The site on this bacterial TfoX/Sxy family protein poses a mixed chemical problem. Its strands expose nonpolar side chains, while the surrounding loops present glycine-rich backbone and positive charges. A binder has to cover the greasy surface without leaving the nearby polar groups short of partners.

Target sequence: MAYDETLVVRVRQTLSEMGGADEISMMGGLCFMRGGNMACGVSGERLMVRLGNEAAAKAAKAEDVALLQIGGGRIARAFVTVDPASIADPSSLAAWVSRGVNFADRLPPKNR

Starting design, a 64-residue minibinder: HIYTESDFNLTEEDLKKGSPLIVAAISEMESEDEMYVFLKVLKKKDIELYKFAKDFLKKHYGLN

This is the structural model for those sequences.
């Protein structure tokens, strides 16, 4: 199973209220991009959020939030994954999405 | 730092995460050398993810 399509619809709808996002889909996941920088994504049933190094480390102290693993024991220091239970509530999902969008919008734009 | 293929030890479960893993990993990389090693590993593991990553690096990071 690649990813939760219902979660993707929820994230897309939330983003439509924040100016939208470009979508990049490949294999088992989907990225929501702002100005060429990933703001958040969906893989499996979990939301992935780009917070930046400091905010990600703080958020990952919670049991339902972990730093993103990117293989070989490596982590993506700026990214967290959030368990499905913690984003079942629409306002909780919107808060996580907003944090990712706000971070990505502060980054220099990339091509597209 | 000199990057080798062992720095990326990607499993099949890692690869199933798809574009979010690829994009996030690339965003954490410090050099084009790291990016080329990553592409080399992807090419051996999953040709479709390799093609995606190569195109993404070209379009968004200017890597040839």
């Amino acid at each position: 199973m690649a990813y939760d399509e219902t979660l993707v619809v929820r994230v897309r709808q939330t983003l439509s209220e924040m100016g939208g996002a470009d979508e990049i889909s490949m294999m088992g996941g989907l990225c929501f991009m702002r100005g060429g920088n990933m703001a958040c994504g969906v893989s499996g049933e979990r939301l992935m959020v780009r917070l930046g190094n400091e905010a990600a480390a703080k958020a990952a102290k919670a049991e339902d939030v972990a730093l993103l693993q990117i293989g070989g024991g490596r982590i993506a220091r700026a990214f967290v994954t959030v368990d499905p239970a913690s984003i079942a509530d629409p306002s909780s999902l919107a808060a996580w999405v907003s944090r990712g969008v706000n971070f990505a919008d502060r980054l220099p734009p990339k091509n597209r | 730092h000199i990057y080798t293929e062992s720095d990326f030890n990607l499993t099949e479960e890692d690869l199933k995460k798809g574009s979010p893993l690829i994009v996030a990993a690339i965003s954490e990389m410090e050099s084009e050398d790291e990016m080329y090693v990553f592409l080399k590993v992807l090419k051996k593991k999953d040709i479709e993810l390799y093609k995606f990553a190569k195109d993404f690096l070209k379009k968004h990071y200017g890597l040839n």

Every structure and outcome here is a prediction, with no measured affinity behind it. The binder initially meets the site mainly through helices 2 and 4. Each variant is made from the best design so far, and residues belong to the binder unless identified as the target's.

## Variant 1: V23I

V23, on helix 2, rests against target C31 and M38. With isoleucine in its place, the modelled interface improves, and V23I is carried forward. I23 keeps both partners and also reaches target I24 and M33. The extra carbon probably fills spare nonpolar space, outweighing the loss of a hydrogen bond from K17 to the target Q69 backbone.

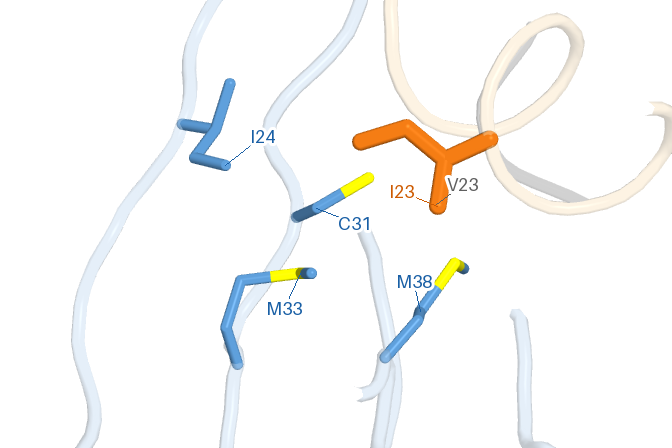
V23I, with the old side chain in gray, the new one in orange and target I24, C31, M33 and M38 in blue. Throughout, dashed lines are the polar contacts of just the one model drawn; a bond that most other predictions lack is treated as absent in the text.

## Variant 2: S19P/E28F/F52A

S19 hydrogen-bonds to the backbone of target I24, M26 and G29, and E28 to that of target R77 and A78. F52 covers target I24 and M26. The predicted loss is large, and no reliable binding geometry emerges. Proline lacks an amide hydrogen, phenylalanine cannot replace a carboxylate, and alanine covers little surface, so any of the changes could be responsible.

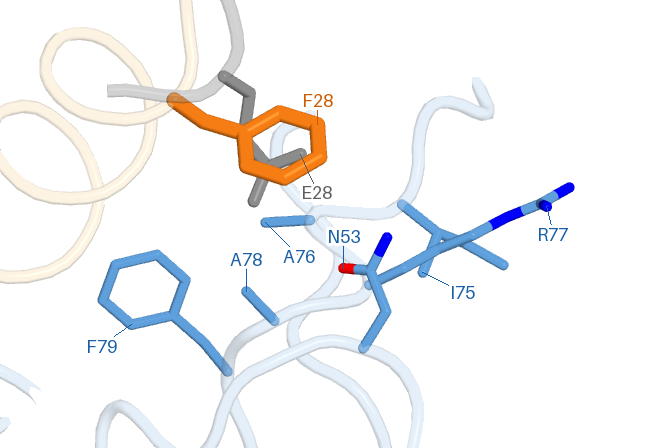
E28F beside target A76, R77, A78 and F79.

## Variant 3: F8Q/P20W/E48V

F8 lies against target R74, P20 nestles among target G29, L30, C31 and M48, and E48 grazes target M26. The calculation strongly disfavors this combination and cannot place the binder with confidence. Tryptophan is plausibly too large for the recess that holds proline, though its effect is not isolated.

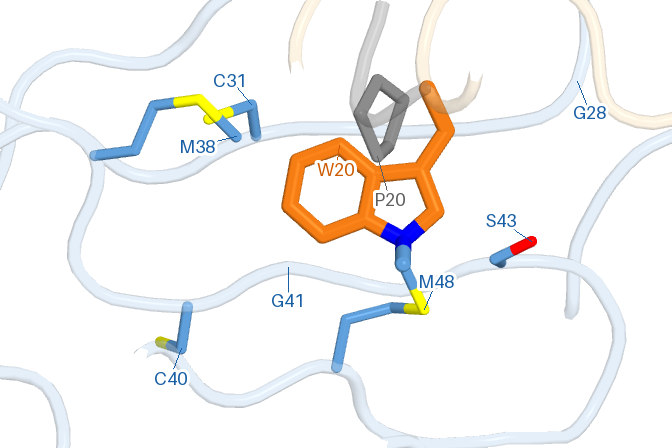
P20W among target C31, M38, S43 and M48.

## Variant 4: S19A/H60Y

The S19 hydroxyl bonds to the target backbone at I24, M26 and G29, while H60 touches target G36 and K110. Replacing both brings a predicted gain, and the pair is retained.

A19 gives up the hydroxyl but keeps its main-chain hydrogen bond with target M26 and sits against target S25 and M26. Y60 adds target I24 to histidine's partners, and K17 gains bonds to the backbone of target G29 and Q69. Wider nonpolar coverage may explain the gain, but neither change can be credited alone.

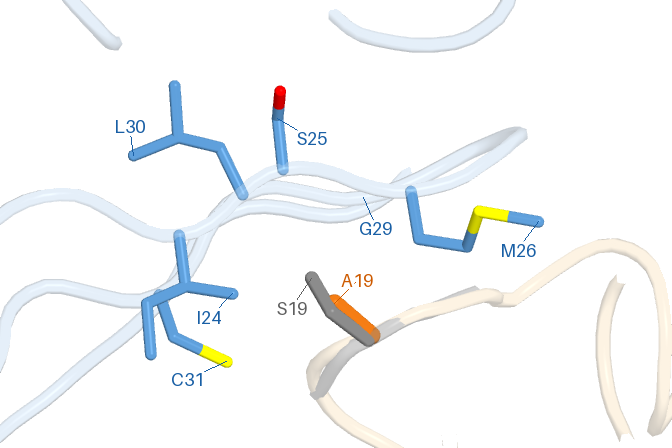
S19A beside target I24, S25, M26 and G29.

## Variant 5: L15A/P20D

L15 only brushes target M27, whereas P20 is lodged against target G29, L30, C31 and M48. The modelled interface deteriorates sharply. D20 forms a hydrogen bond to target S43 but loses target L30 and C31, and L49 leaves target M27. The new bond probably cannot repay the cost of burying a charge, although shortening L15 may also matter.

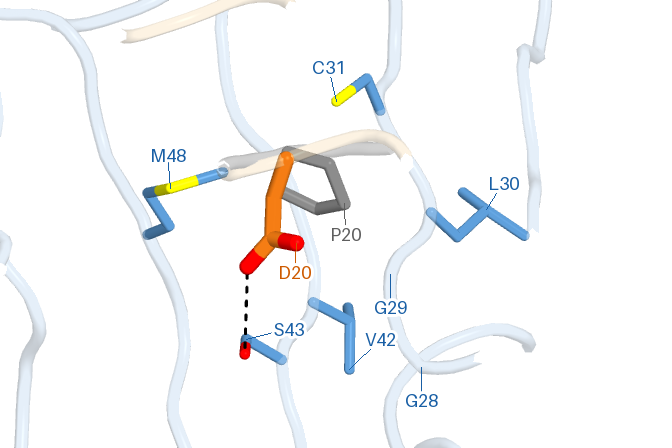
P20D among target G29, C31, S43 and M48.

## Variant 6: L21R/I23M

L21 leans on target I70, and I23 contacts target I24, C31, M33 and M38. The predicted effect is strongly negative. R21 stays on target I70 and bonds to its backbone, while M23 trades target I24 and M33 for M26. Main-chain bonds from K16 and K17 to target G28 and G29 disappear, suggesting that one or both longer side chains disturb the binder's seating.

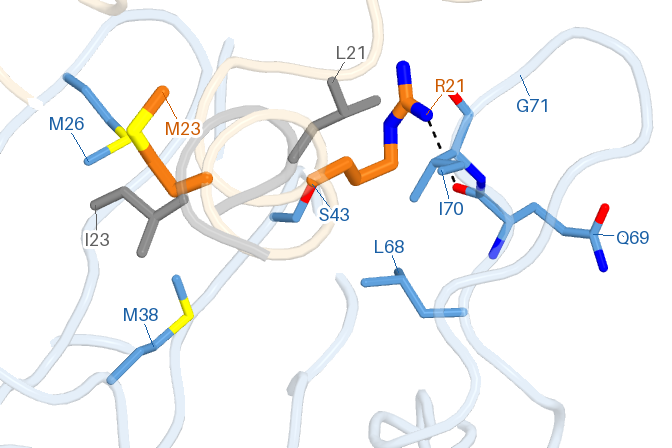
L21R/I23M with target M26, M38, Q69 and I70.

## Variant 7: F52L

On helix 4, F52 spans target I24 and M26. Leucine is disfavored by the calculation. L52 reaches only target M26, and Y60 also loses target I24, although A19 picks it up. Both side chains are hydrophobic, so the breadth of the aromatic ring is the likely advantage.

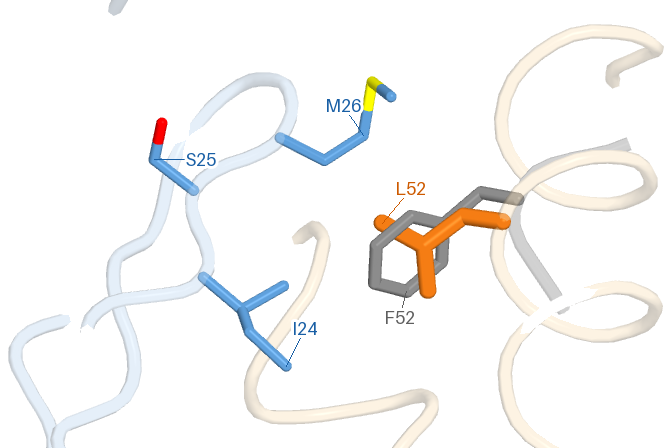
F52L beside target I24, S25 and M26.

## Variant 8: A19P/L21A

A19 shares a main-chain hydrogen bond with target M26, and L21 covers target I70. A large predicted loss follows. P19 touches target M26 and G29 without making that bond, and A21 hardly reaches target I70. The main-chain bonds from K16 and K17 to target G28 and G29 also go. Lost backbone pairing and thinner nonpolar contact may both contribute.

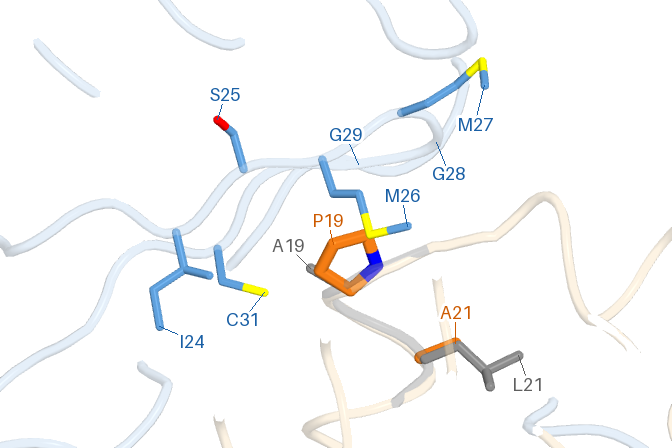
A19P/L21A near target I24 through G29.

## Variant 9: N9P/K17M/S27D

N9 pairs its main chain with target G72, K17 bonds to the backbone of target G29 and Q69, and S27 sits at the fringe of target R50 and F79. The modelled interface improves, making this the best design so far.

P9 keeps contact with target G72 but loses the hydrogen bond. M17 gives up target Q69, lies against target L68 and pairs its main chain with both target G28 and G29. D27 forms a salt bridge with target R50, while L10 and D14 engage target G71 and G72, respectively. Added nonpolar contact, charge pairing and a stiffer loop are all plausible contributors.

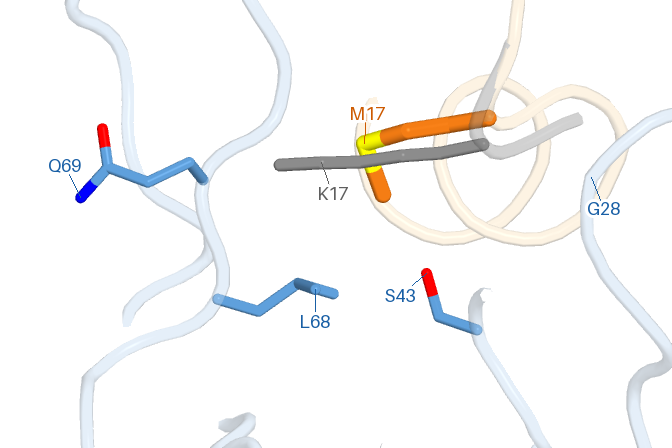
K17M with target G28, S43, L68 and Q69.

## Variant 10: A19L

A19 sits against target S25 and M26, bonded to the latter's main chain. The calculation strongly disfavors leucine here. L19 touches more of the target, adding I24, G29 and C31, but its backbone bond is gone, as is that between K16 and target G28. The bulkier side chain probably props the main chains apart, so more contact need not mean a better fit.

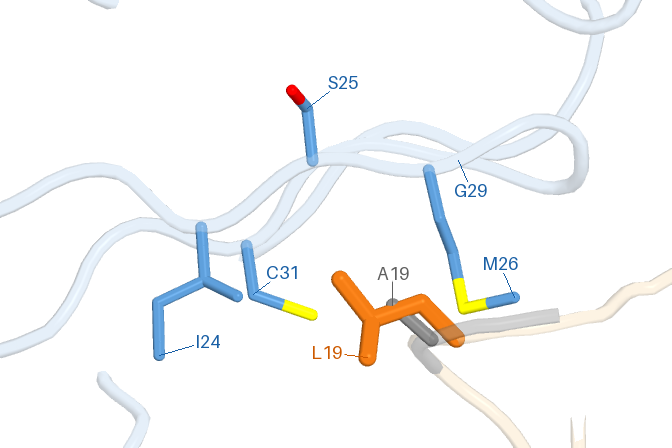
A19L among target I24, S25, M26, G29 and C31.

## Variant 11: F8N

The ring of F8 lies along target R74. With asparagine, the prediction is essentially unchanged, and F8 stays. N8 touches target G72, the backbones of D7 and N8 bond to target R74, and Y3 moves against that arginine, while E34 loses its salt bridge to it. This loop seems able to exchange one set of contacts for another.

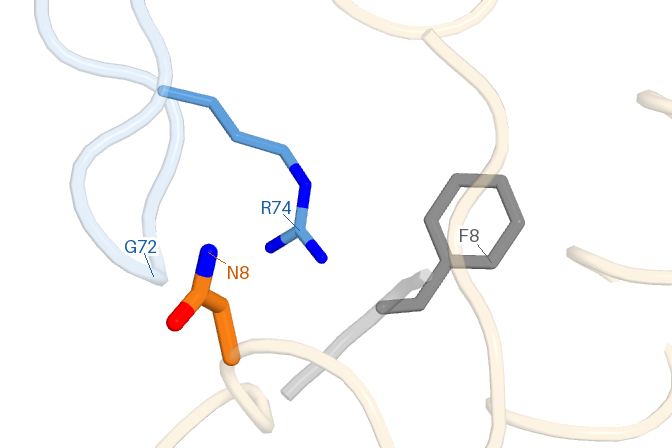
F8N near target G72 and R74, with the old binder laid onto the new pose.

## Variant 12: P9S

P9 rests on target G72. Serine brings a predicted loss, even though S9 restores the main-chain bond to that glycine. Elsewhere, D27 gains a salt bridge with target K110 and P20 loses target S43. These contacts do not clearly explain the result.

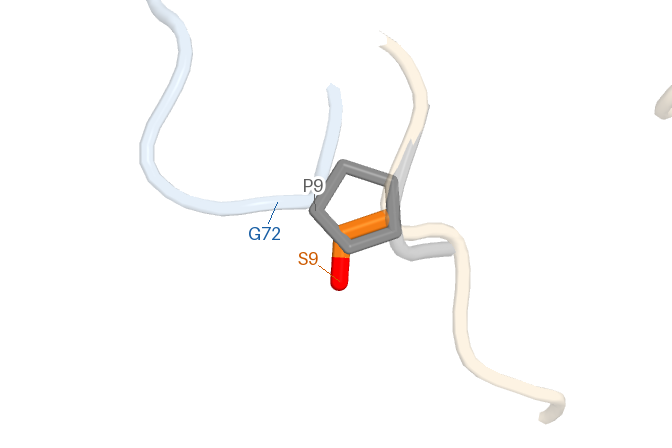
P9S beside target G72.

## Variant 13: A19L/Y61A

A19 pairs with the target M26 backbone, and Y61 lies against target K110. The predicted effect is strongly negative, leaving the binder's position too uncertain to assign contacts. A19L alone already causes a large predicted loss, so little can be learned about Y61.

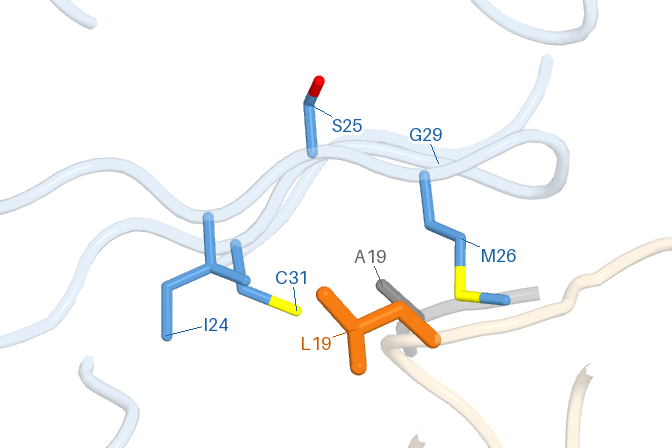
A19L with target I24, S25, M26, G29 and C31.

## Variant 14: P9G/D27S/D33Q

P9 touches target G72, D27 pairs with target R50, and D33 has no consistent target partner. The predicted effect is about neutral, and the changes are not kept. G9 makes a main-chain bond with target G72, S27 loses the salt bridge, and Q33 remains unengaged. E28 regains a bond to the target A78 backbone. Neither P9 nor D27 appears indispensable, though the changes may offset one another.

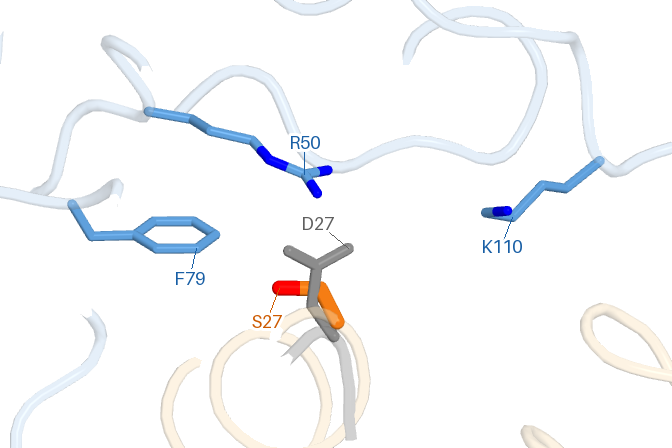
D27S near target R50, F79 and K110.

## Variant 15: E48K

E48 makes only glancing contact with target M26. Reversing its charge leaves the modelled interface about as favorable as before, and E48 is retained. K48 is equally peripheral, which probably explains the indifference.

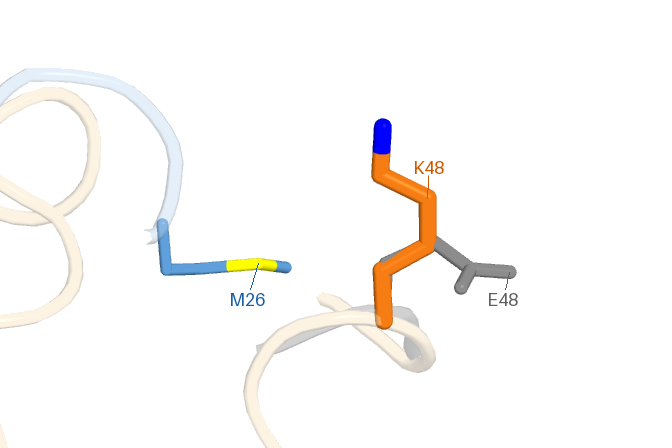
E48K near target M26.

## Variant 16: D27E/L49Y

D27 forms its salt bridge with target R50, and L49 covers target M26 and M27. The modelled interface deteriorates. E27 keeps the bridge and adds a bond to the target M38 backbone, and Y49 retains both methionines. However, K16 loses its bond with target G28 and P20 leaves target S43, hinting that the added bulk shifts the fit elsewhere.

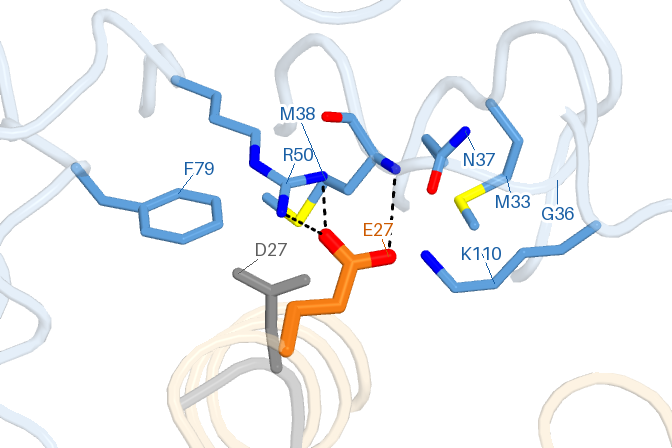
D27E with target M38, R50, F79 and K110.

## Variant 17: A25L/E48L/Y60E

A25 touches target I70, E48 skims target M26, and Y60 contacts target I24, G36 and K110. Together the changes produce a large predicted loss. L25 and L48 keep the same neighbors, but E60 scarcely meets the target. P9, L10 and D14 shift from target G71 and G72 toward I70. Losing the aromatic ring is a likely cause, and crowding by L25 is another.

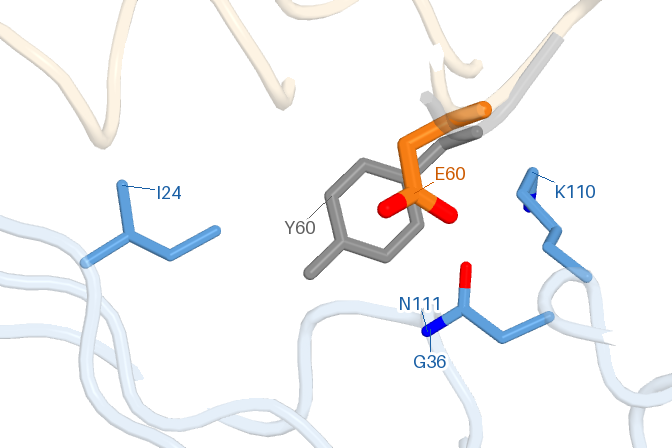
Y60E near target I24, G36, K110 and N111.

## Variant 18: L15K/G62A

L15 and G62 make only marginal contact, with target M27 and R112, respectively. This variant is strongly disfavored by the calculation. K15 remains marginal and A62 has no lasting partner, while I23 loses target M33 and L10 loses target G71. The contacts hardly account for so large an effect; L15 or G62 may instead support the binder's own fold.

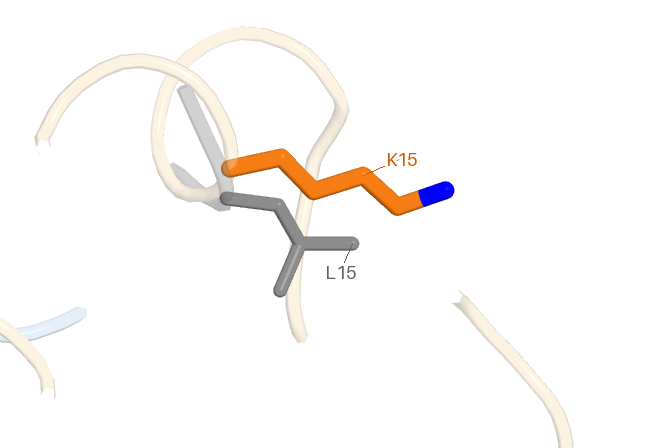
L15K, with no target residue close enough to be drawn.

## The resulting design

Variant 9 is the best overall, carrying N9P/K17M/S19A/V23I/S27D/H60Y. Its interface is modelled with confidence, and its predicted gain over the start is large.

Final sequence: HIYTESDFPLTEEDLKMGAPLIIAAIDEMESEDEMYVFLKVLKKKDIELYKFAKDFLKKYYGLN

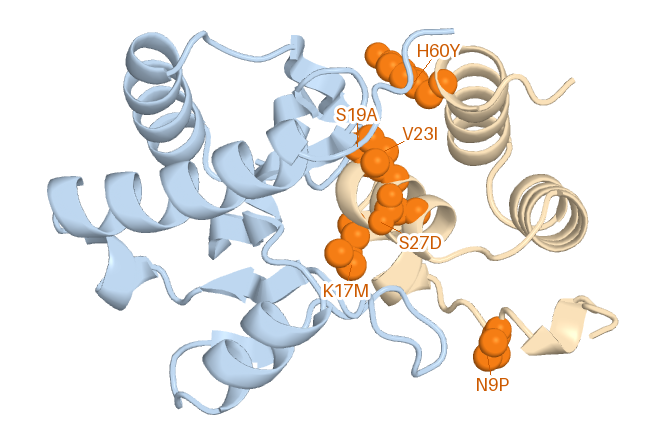
The final complex, with the target pale blue, the binder pale orange and side chains that differ from the start as orange spheres.

## What the target wants

The predictions favor a closely fitted nonpolar center on helix 2. Position 19 suits a small residue that can pair its backbone with target M26, position 20 a compact proline, and position 23 an isoleucine, the only change shown to help on its own. L21 and A25 cover target I70, and A24 meets target F79. On helix 4, aromatic residues at 52, 56 and 60 gather around target I24.

Around this center, the favored design pairs the main chain at 16 and 17 with target G28 and G29, and sets M17 against target L68. Acidic residues at 27, 28 and 34 face target R50, R77 and R74, although the bridges from 27 and 34 appear dispensable when other contacts adjust. Positions 8 and 48 allow some variation.

The calculations argue most directly against bulk at 19, leucine at 52 and serine at 9. Combined changes also caution against proline at 19, charge or bulk at 20, glutamate at 60, and replacing L15 or L21. Overall, they favor filling nonpolar space only as far as the backbone hydrogen bonds to target M26, G28 and G29 stay intact.